# Reading an antibody interface with thioredoxin

The target, thioredoxin: MKIEILGTGCSKCNKTKEIVEKAVKETGVDAEIIKVEDFDKILGYGVMVTPALVVDGDVKAAGKVPSVDEIKKWIKK

The starting antibody Fv: VH: QVQLVQSGAEVKKPGASVKVSCKASGYSWNEDFIHWVRQAPGQGLEWMGYIVTKTGTTKYNEKFKGKATMTSDTSASTAYMELSSLRSDDTAVYYCARQEFFERGLDYWGQGTTVTVSS VL: DIVMTQSPSTLSASVGDRVTITCKASQSDDDYVAWYQQKPGKAPKLLISDGDKLQSGVPSRFSGSGSGTEFTLTISSLQPDDFATYFCQQLEDNIITFGQGTKLEIK

Structure prediction before any mutation:
């Protein structure tokens, strides 16, 4: 499973990373967590605001910091 | 100067379709989003969706899925919005507006295109 | 779904007045509000982005503030050119939502 955090180091982006790490730890899923800062790659997802969260190529959130429970729902398979 | 110029006013009958154009000039057409916003007579602004100028990727407000189709022609620096199965309550002014990448506001707007749907 | 509620719907004021327009979001932690001015028959004009970032060419008498669920647009000394309709705008979860508008009228 690939989890991508789109953004350029804003406070909301850092919070999103922390909550993703918590959700992965609590669920025990095998996931690669990647921070994406390249503008062309972020544009390729069609996201107009950061932070954004992408799980296995699917945009799950943009412009908000998801709750740990929301992230757990998206990564549980 | 950044400028968005829209196609002229349209009068249509119910059931018809219309395609509105939005031509951009004065900047590089590959690092922004073109949004479509409608305003019914005497009403507020309603966001319809956007197209990414670089990739052609679209996002629609769920309310307008199946009603609106957004496309672009990068070589002409022109965005399009087609409205299908027109009804009288589709009568509105339709604006295109630019969002620069990572900016949160719509900084340049077209002059608007009035679409009137009447029997 | 995010709802942006503006108050008041109509505001009557005199030149020189300090006026405040409020925008409330249905969800907390929205610090990405923009404000627009629209005159009859014209496209909206962006005044403020990102809650408090004044756009180029916009007079300094305009200011934005707020956090959480409540945001304000303030005009510190109303001028004749300021009589218009004002909209707030939120961008969250890759969706744009506008407030219903506030009409600012001359008293």
């Amino acid at each position: 499973m690939k989890i991508e955090i789109l953004g350029t180091g804003c406070s909301k982006c850092n919070k999103t990373k922390e909550i993703v790490e918590k959700a992965v730890k609590e669920t025990g899923v095998d996931a690669e967590i990647i921070k994406v800062e390249d503008f062309d790659k972020i544009l390729g997802y069609g996201v107009m605001v950061t932070p954004a969260l992408v799980v296995d190529g699917d945009v799950k959130a943009a412009g908000k910091v998801p709750s740990v429970d929301e992230i757990k729902k998206w990564i549980k398979k | 100067q950044v400028q968005l110029v829209q196609s002229g006013a349209e009068v249509k009958k119910p059931g018809a379709s219309v395609k509105v154009s939005c031509k951009a000039s004065g900047y590089s057409w590959n690092e922004d989003f073109i949004h479509w916003v409608r305003q019914a007579p005497g009403q507020g602004l309603e966001w319809m969706g956007y197209i990414v100028t670089k990739t052609g990727t679209t996002k629609y407000n769920e309310k307008f899925k199946g009603k609106a189709t957004m496309t672009s022609d990068t070589s002409a620096s022109t965005a399009y919005m087609e409205l299908s199965s027109l009804r009288s309550d589709d009568t509105a002014v339709y604006y295109c507006a630019r969002q620069e990448f990572f900016e949160r506001g719509l900084d340049y707007w077209g002059q608007g295109t009035t679409v009137t749907v009447s029997s | 779904d995010i709802v942006m509620t503006q108050s008041p719907s109509t505001l009557s004021a005199s030149v020189g007045d300090r006026v405040t327009i409020t925008c409330k979001a249905s969800q907390s932690d929205d610090d990405y509000v923009a404000w627009y001015q629209q005159k009859p028959g014209k496209a909206p004009k962006l005044l403020i982005s990102d809650g408090d970032k004044l756009q180029s060419g916009v007079p300094s008498r305009f200011s934005g503030s707020g956090s959480g669920t409540e945001f304000t647009l303030t005009i510190s000394s109303l001028q004749p050119d300021d009589f218009a309709t004002y909209f707030c705008q939120q961008l969250e979860d890759n969706i744009i939502t506008f407030g219903q508008g506030t009409k600012l009228e001359i008293k």

The site spans a target helix carrying Phe39, Asp40, Ile42, Leu43 and Gly44, and the loop from Gly46 to Pro51, which includes Met48. The binder's heavy variable domain (VH) meets the helix and loop. Its light variable domain (VL) shares the loop and reaches target Lys12, Ala62 and Lys64.

Binder residues are marked VH or VL, and unmarked residues belong to thioredoxin. Numbering runs sequentially along each chain, without an antibody numbering scheme. All structures and binding effects here are predictions, and none of these binders has been made or tested. Each step applies one or two replacements to the reference, the best design so far, and is compared with it.

## CDR-H2 and the surroundings of Met48

Step 1. What does VH Thr55Trp, in CDR-H2, do to the starting design?

Prediction: The two come out about level, so the reference stays. Threonine only grazes Leu43, whereas tryptophan lies against Asp40, Leu43 and Gly44, and VL Tyr32 gains a hydrogen bond to Lys12. Covering more of the helix is apparently not enough by itself.

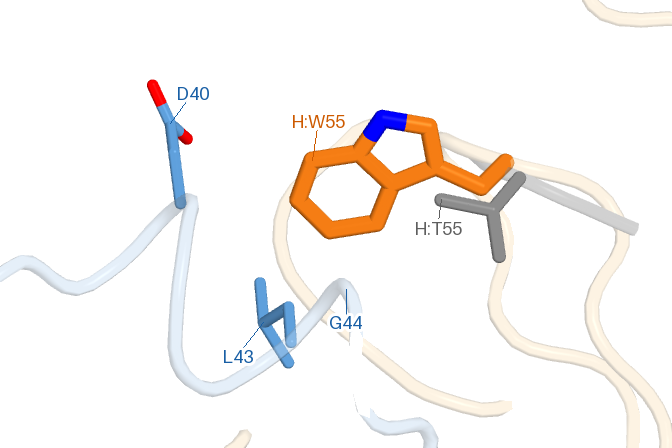
VH Thr55Trp beside Asp40, Leu43 and Gly44, with the old side chain gray, the new one orange and target residues blue. In every panel, a dashed line is a polar contact in that particular model; some don't hold up in repeat predictions, and the text doesn't count them.

Step 2. How does VH Gln99Arg + VL Asp29Tyr, in CDR-H3 and CDR-L1, fare?

Prediction: The modelled interface deteriorates, and the pair is dropped. VH Gln99 rests against Met48 and hydrogen-bonds to its backbone, while VL Asp29 hardly reaches Lys12. The variant cannot be placed reliably, so its contacts are unknown. A positive charge beside nonpolar methionine may be costly, but either replacement could be responsible.

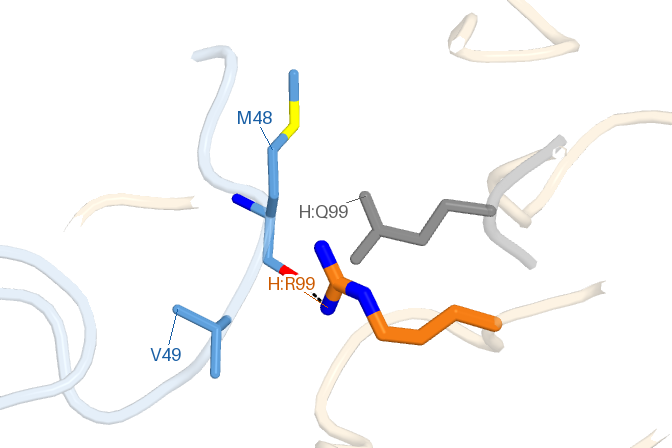
VH Gln99Arg with target Met48 and Val49.

Step 3. What follows from VH Gln99Tyr alone?

Prediction: It comes out ahead and becomes the reference. Tyrosine keeps both of glutamine's interactions with Met48. Nearby, VH Phe33 gains Gly46, VH Phe101 trades Leu43 for Met48, and VH Phe102 loses Thr50. Aromatic rings pair well with methionine's polarizable sulfur, which plausibly explains the gain.

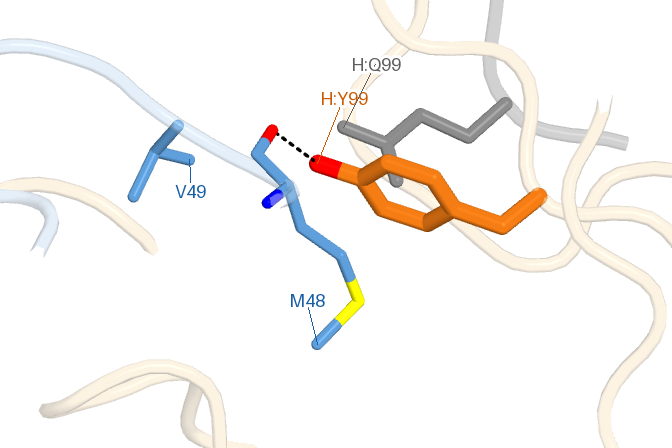
VH Gln99Tyr with target Met48 and Val49.

Step 4. How does VH Phe101Val + VL Leu91Met, in the two CDR3 loops, compare?

Prediction: It falls behind and is set aside. VH Phe101 spans Phe39, Met48 and Val49, but valine reaches only Phe39. VL Met91 keeps leucine's contact with Met48 and loses Val49, and VH Phe102 leaves Phe39. Thinner coverage of this hydrophobic patch probably outweighs new hydrogen bonds elsewhere.

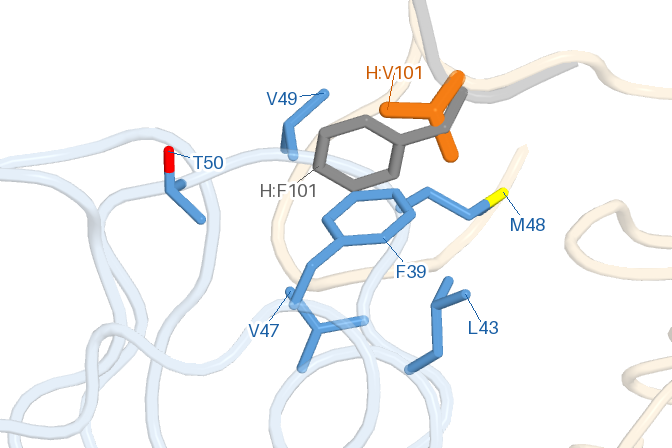
VH Phe101Val among target Phe39, Leu43, Met48 and Val49.

## CDR-H1 and the CDR3 loops

Step 5. What is the effect of VH Glu31Lys + VH Phe33Met, both in CDR-H1?

Prediction: The modelled interface holds about steady, and neither is kept. VH position 31 remains at the fringe of the helix despite its reversed charge. Methionine covers Leu43, Gly46, Val47 and Met48 just as phenylalanine does, suggesting that a flexible hydrophobic chain can stand in for this ring. VL Asp31 loses its salt bridge to Lys12, while VH Thr57 gains a hydrogen bond to the Gly44 backbone.

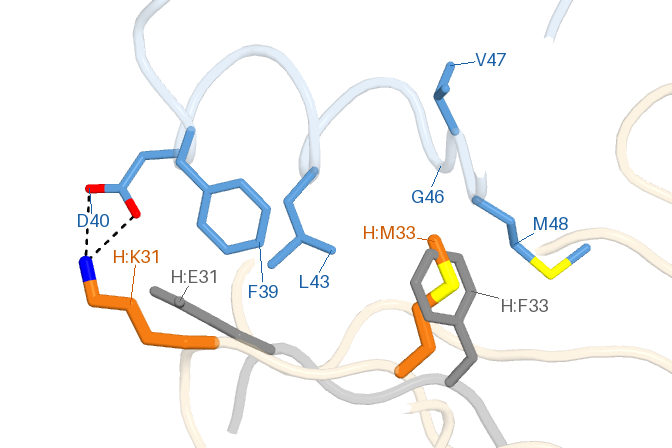
VH Glu31Lys + VH Phe33Met near target Phe39, Asp40, Leu43 and Met48.

Step 6. Where does VH Tyr99Asp + VL Leu91Val leave the design?

Prediction: It comes out far behind and is discarded. In the reference, both residues press against Met48, with tyrosine also bonding to its backbone and leucine reaching Val49. No dependable arrangement emerges for the variant. Shortening both side chains likely leaves a gap, and aspartate would put a charge in nonpolar surroundings.

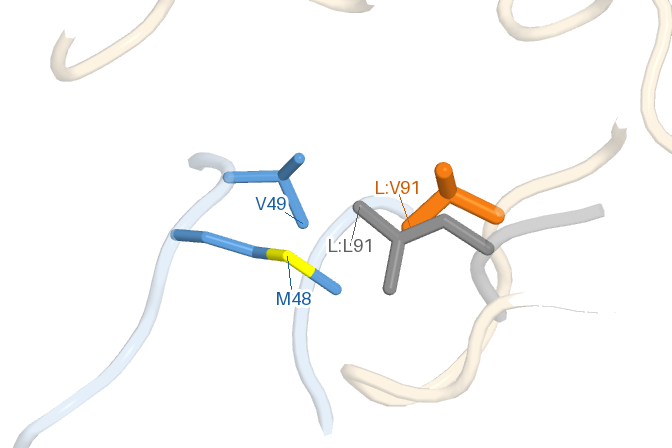
VL Leu91Val with target Met48 and Val49.

Step 7. What happens with VH Tyr99Ile + VL Asn94His, again one in each CDR3?

Prediction: The modelled interface deteriorates sharply, so the reference stands. VL Asn94 touches Val47 and hydrogen-bonds to the backbone of Gly46 and Met48. The variant's position is too uncertain to assign contacts. Histidine may not reproduce the amide's geometry, and isoleucine offers Met48 no ring, but their effects cannot be separated.

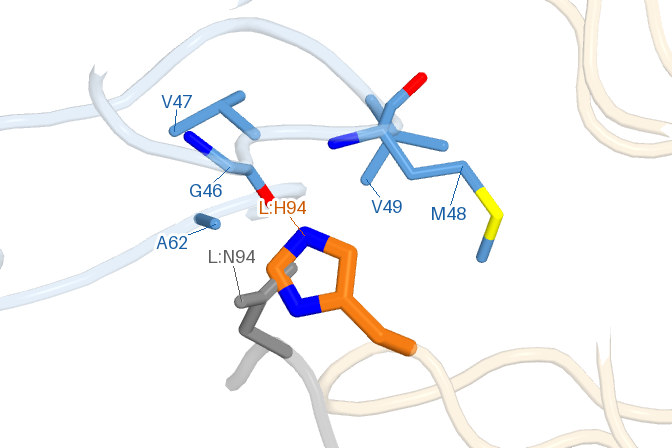
VL Asn94His near target Gly46, Val47, Met48 and Ala62.

Step 8. How does VH Phe33Met + VL Ile96Leu, in CDR-H1 and CDR-L3, turn out?

Prediction: It roughly ties with the reference and is not retained. Methionine again preserves phenylalanine's contacts. Leucine only skims Met48 where isoleucine sits against it, while VH Tyr50 and VH Thr57 gain contacts with Gly46 and Gly44, respectively. These hydrophobic exchanges appear to be tolerated.

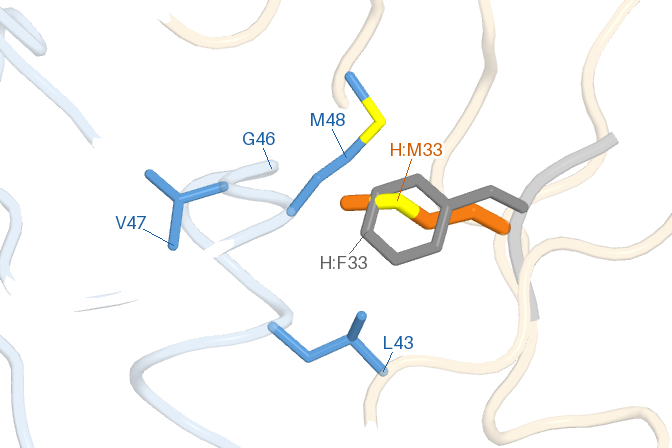
VH Phe33Met with target Leu43, Gly46, Val47 and Met48.

## The target helix and the VL rim

Step 9. What does VH Glu31Lys + VH Thr55Tyr do?

Prediction: The modelled interface improves, and both enter the reference. Lysine settles against Leu43, which glutamate only brushes. Where threonine scarcely meets Gly44, tyrosine covers Leu43 and Gly44 and hydrogen-bonds to the Asp40 backbone. A ring tipped with a hydroxyl may suit this spot better than the tryptophan of step 1, although the tyrosine's contribution is not isolated.

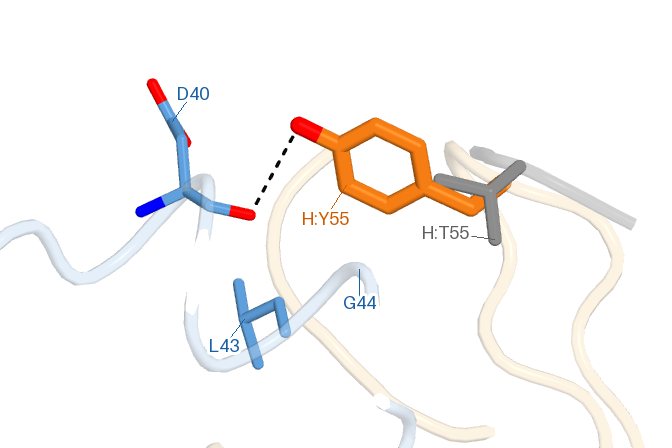
VH Thr55Tyr beside target Asp40, Leu43 and Gly44.

Step 10. What comes of VL Asp30Ser + VL Gly51Thr, in CDR-L1 and CDR-L2?

Prediction: Little changes, and the reference remains. Neither original residue holds a lasting target contact. Serine just grazes Gly63, threonine stays out of the interface, and VL Asn94 loses contact with Ala62. The replacements seem too peripheral to matter much here.

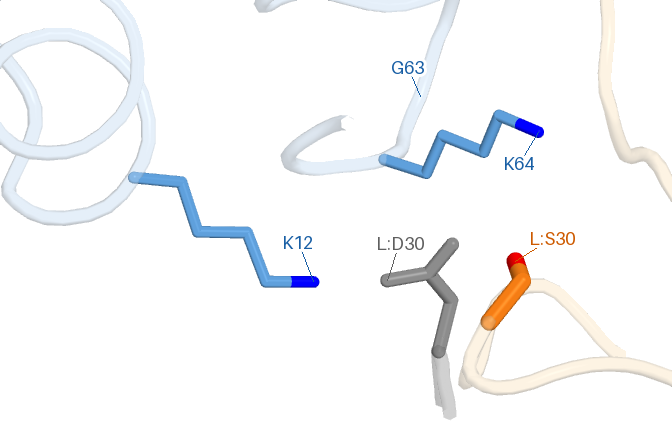
VL Asp30Ser with target Lys12, Gly63 and Lys64.

Step 11. How does VH Lys31Glu + VH Thr57Ile, in CDR-H1 and CDR-H2, fare?

Prediction: The pair comes out ahead and is carried forward. Isoleucine gives up threonine's hydrogen bond to the Gly44 backbone but lies against both Gly44 and Gly46. Glycines leave the backbone exposed, so a nonpolar side chain can approach closely. The restored glutamate touches Phe39 and Leu43, though it sits near the like charge of Asp40. VH Tyr55 now bonds to the Asp40 side chain instead of its backbone. Closer packing may outweigh the polar costs.

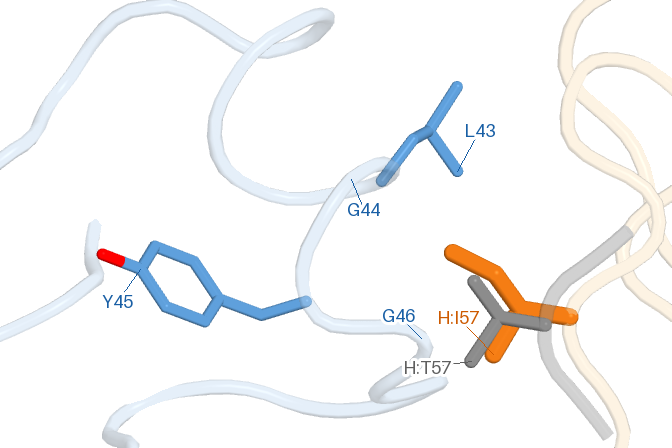
VH Thr57Ile near target Leu43, Gly44, Tyr45 and Gly46.

## The aromatic residues facing the target loop

Step 12. What results from VH Phe33Ser + VL Tyr32Arg, in the two CDR1 loops?

Prediction: The design comes out behind, and both rings stay in the reference. VH Phe33 covers Leu43, Val47 and Met48, while VL Tyr32 meets Val49 and bonds to the Thr50 backbone. Neither new residue keeps a stable contact. Salt bridges form elsewhere to Lys12 and Lys64, but seemingly cannot make up for the lost packing.

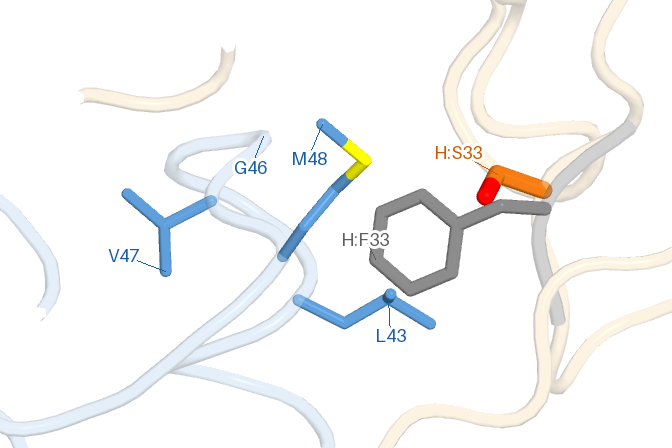
VH Phe33Ser with target Leu43, Gly46, Val47 and Met48.

Step 13. How does VH Phe101Tyr + VL Glu92Arg, in the CDR3 loops, compare?

Prediction: The modelled interface deteriorates, and the pair is dropped. Tyrosine keeps phenylalanine's contacts and adds packing and a hydrogen bond with Thr50. Arginine, like glutamate, only skims Ala62 and Lys64. The contacts do not readily explain the result. Burying a hydroxyl or bringing positive charge toward Lys64 could each carry a cost.

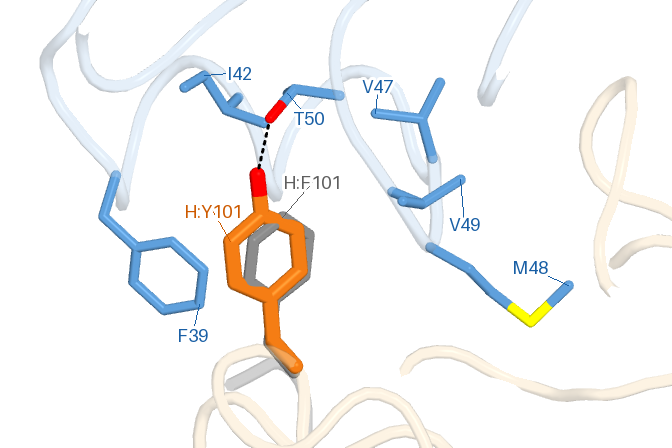
VH Phe101Tyr among target Phe39, Ile42, Met48, Val49 and Thr50.

Step 14. What is the effect of VH Tyr50Phe + VH Tyr99Leu, in CDR-H2 and CDR-H3?

Prediction: This pair lands behind the reference and is not kept. Both positions still pack against the loop, but VH position 50 loses its hydrogen bond to the Gly46 backbone, and VH position 99 its bond to the Met48 backbone. The missing bonds, the missing ring at VH position 99, or both may be responsible.

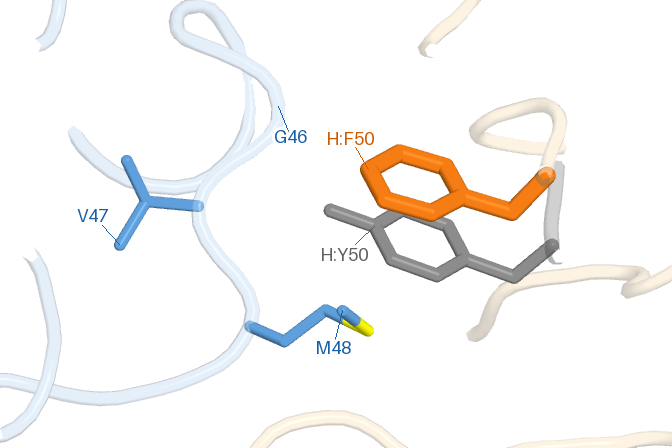
VH Tyr50Phe with target Gly46, Val47 and Met48.

## The CDR1 edges and the loop backbone

Step 15. What happens with VH Glu31Ser + VL Asp29Ile?

Prediction: The modelled interface improves, giving a new reference. Serine makes less contact with Phe39 and Leu43 than glutamate does, but removes the negative charge near Asp40. VL position 29 goes from brushing Lys12 to no lasting contact, while VL Asp30 gains a salt bridge to that lysine. Better charge pairing may help, though neither replacement is isolated, and removing the same glutamate in step 5 brings no net gain.

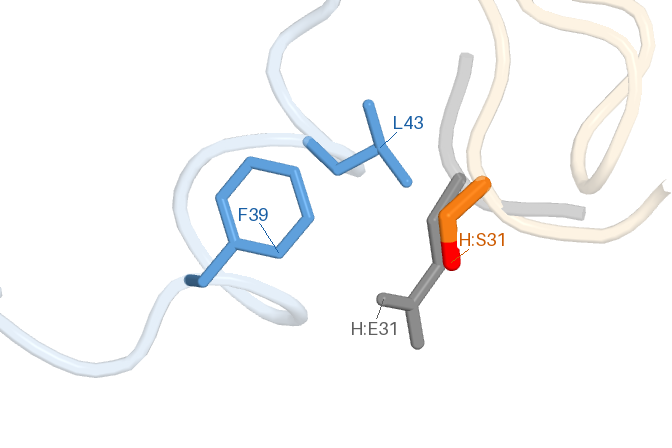
VH Glu31Ser beside target Phe39 and Leu43.

Step 16. Where does VL Glu92Gln + VL Asn94Tyr, both in CDR-L3, leave the design?

Prediction: It comes out behind, so the reference holds. Glutamine still rests against Lys64, but VL Asp93 loses its salt bridge there. Tyrosine touches Val47 and Val59 and lacks asparagine's hydrogen bonds to the Gly46 and Met48 backbone. Together with step 7, this suggests that a small amide fits the loop better than a ring.

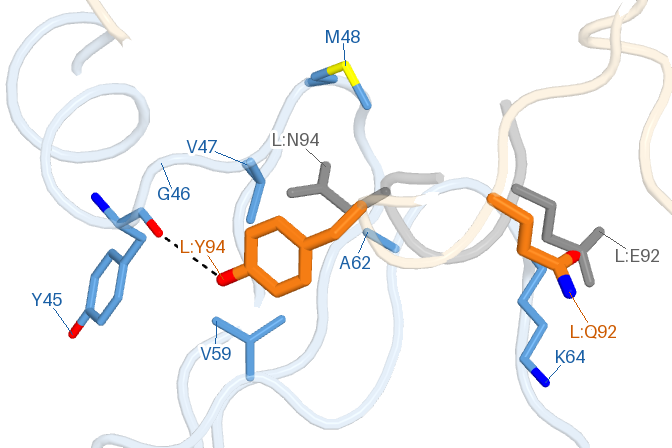
VL Glu92Gln + VL Asn94Tyr near target Gly46, Val47, Met48, Val59 and Lys64.

Step 17. What follows from VH Tyr99Phe alone?

Prediction: The result is about even, and tyrosine stays. Phenylalanine keeps the packing against Met48 without the backbone hydrogen bond. The ring therefore seems to matter more than the hydroxyl, which makes this particular bond an unlikely explanation for step 14.

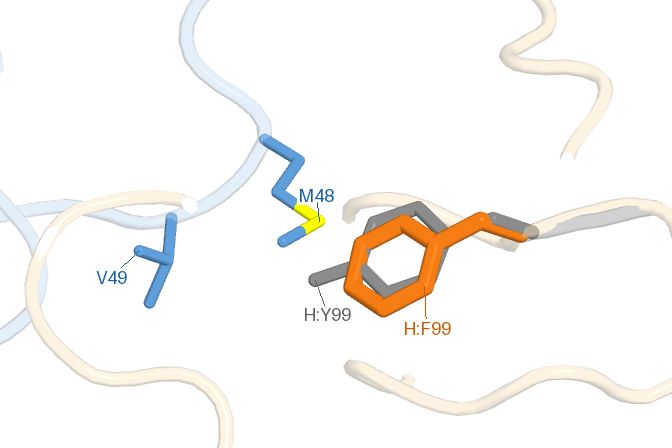
VH Tyr99Phe with target Met48 and Val49.

## The interface as a whole

The best design is the reference from step 15, which comes out far ahead of the start in the prediction and has a confidently modelled interface. It carries VH Glu31Ser + VH Thr55Tyr + VH Thr57Ile + VH Gln99Tyr + VL Asp29Ile.

Its sequence: VH: QVQLVQSGAEVKKPGASVKVSCKASGYSWNSDFIHWVRQAPGQGLEWMGYIVTKYGITKYNEKFKGKATMTSDTSASTAYMELSSLRSDDTAVYYCARYEFFERGLDYWGQGTTVTVSS VL: DIVMTQSPSTLSASVGDRVTITCKASQSIDDYVAWYQQKPGKAPKLLISDGDKLQSGVPSRFSGSGSGTEFTLTISSLQPDDFATYFCQQLEDNIITFGQGTKLEIK

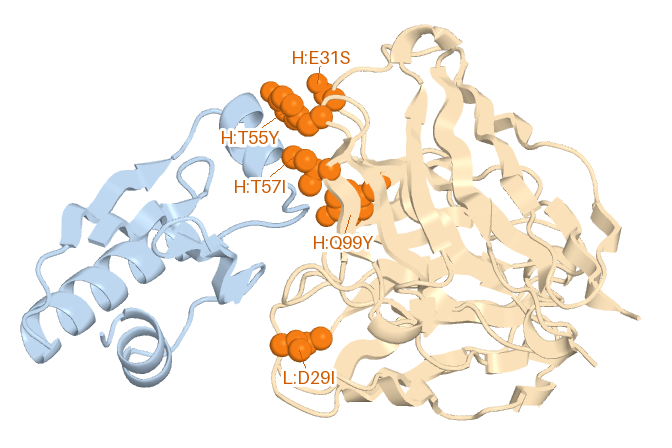
The whole final complex, with thioredoxin pale blue, the binder pale orange and side chains that differ from the start as orange spheres.

The predictions favor a hydrophobic enclosure around Met48 that extends to Phe39, Leu43 and Val49. The clearest preference is for tyrosine or phenylalanine at VH position 99. Paired replacements also support VH Phe101, VL Tyr32, VL Leu91 and a sizeable nonpolar residue, phenylalanine or methionine, at VH position 33.

Around that core, the favored design bonds to the loop backbone through VH Tyr50 and VL Asn94, and covers the end of the helix with VH Tyr55 and VH Ile57. Opposite charges meet at the rim: VH Lys54 with Asp40, VL Asp30 and VL Asp31 with Lys12, and VL Asp93 with Lys64.

Although the evidence comes from paired replacements, the predictions argue against charged or aliphatic residues at VH position 99, small side chains in the hydrophobic core, and rings in place of VL Asn94.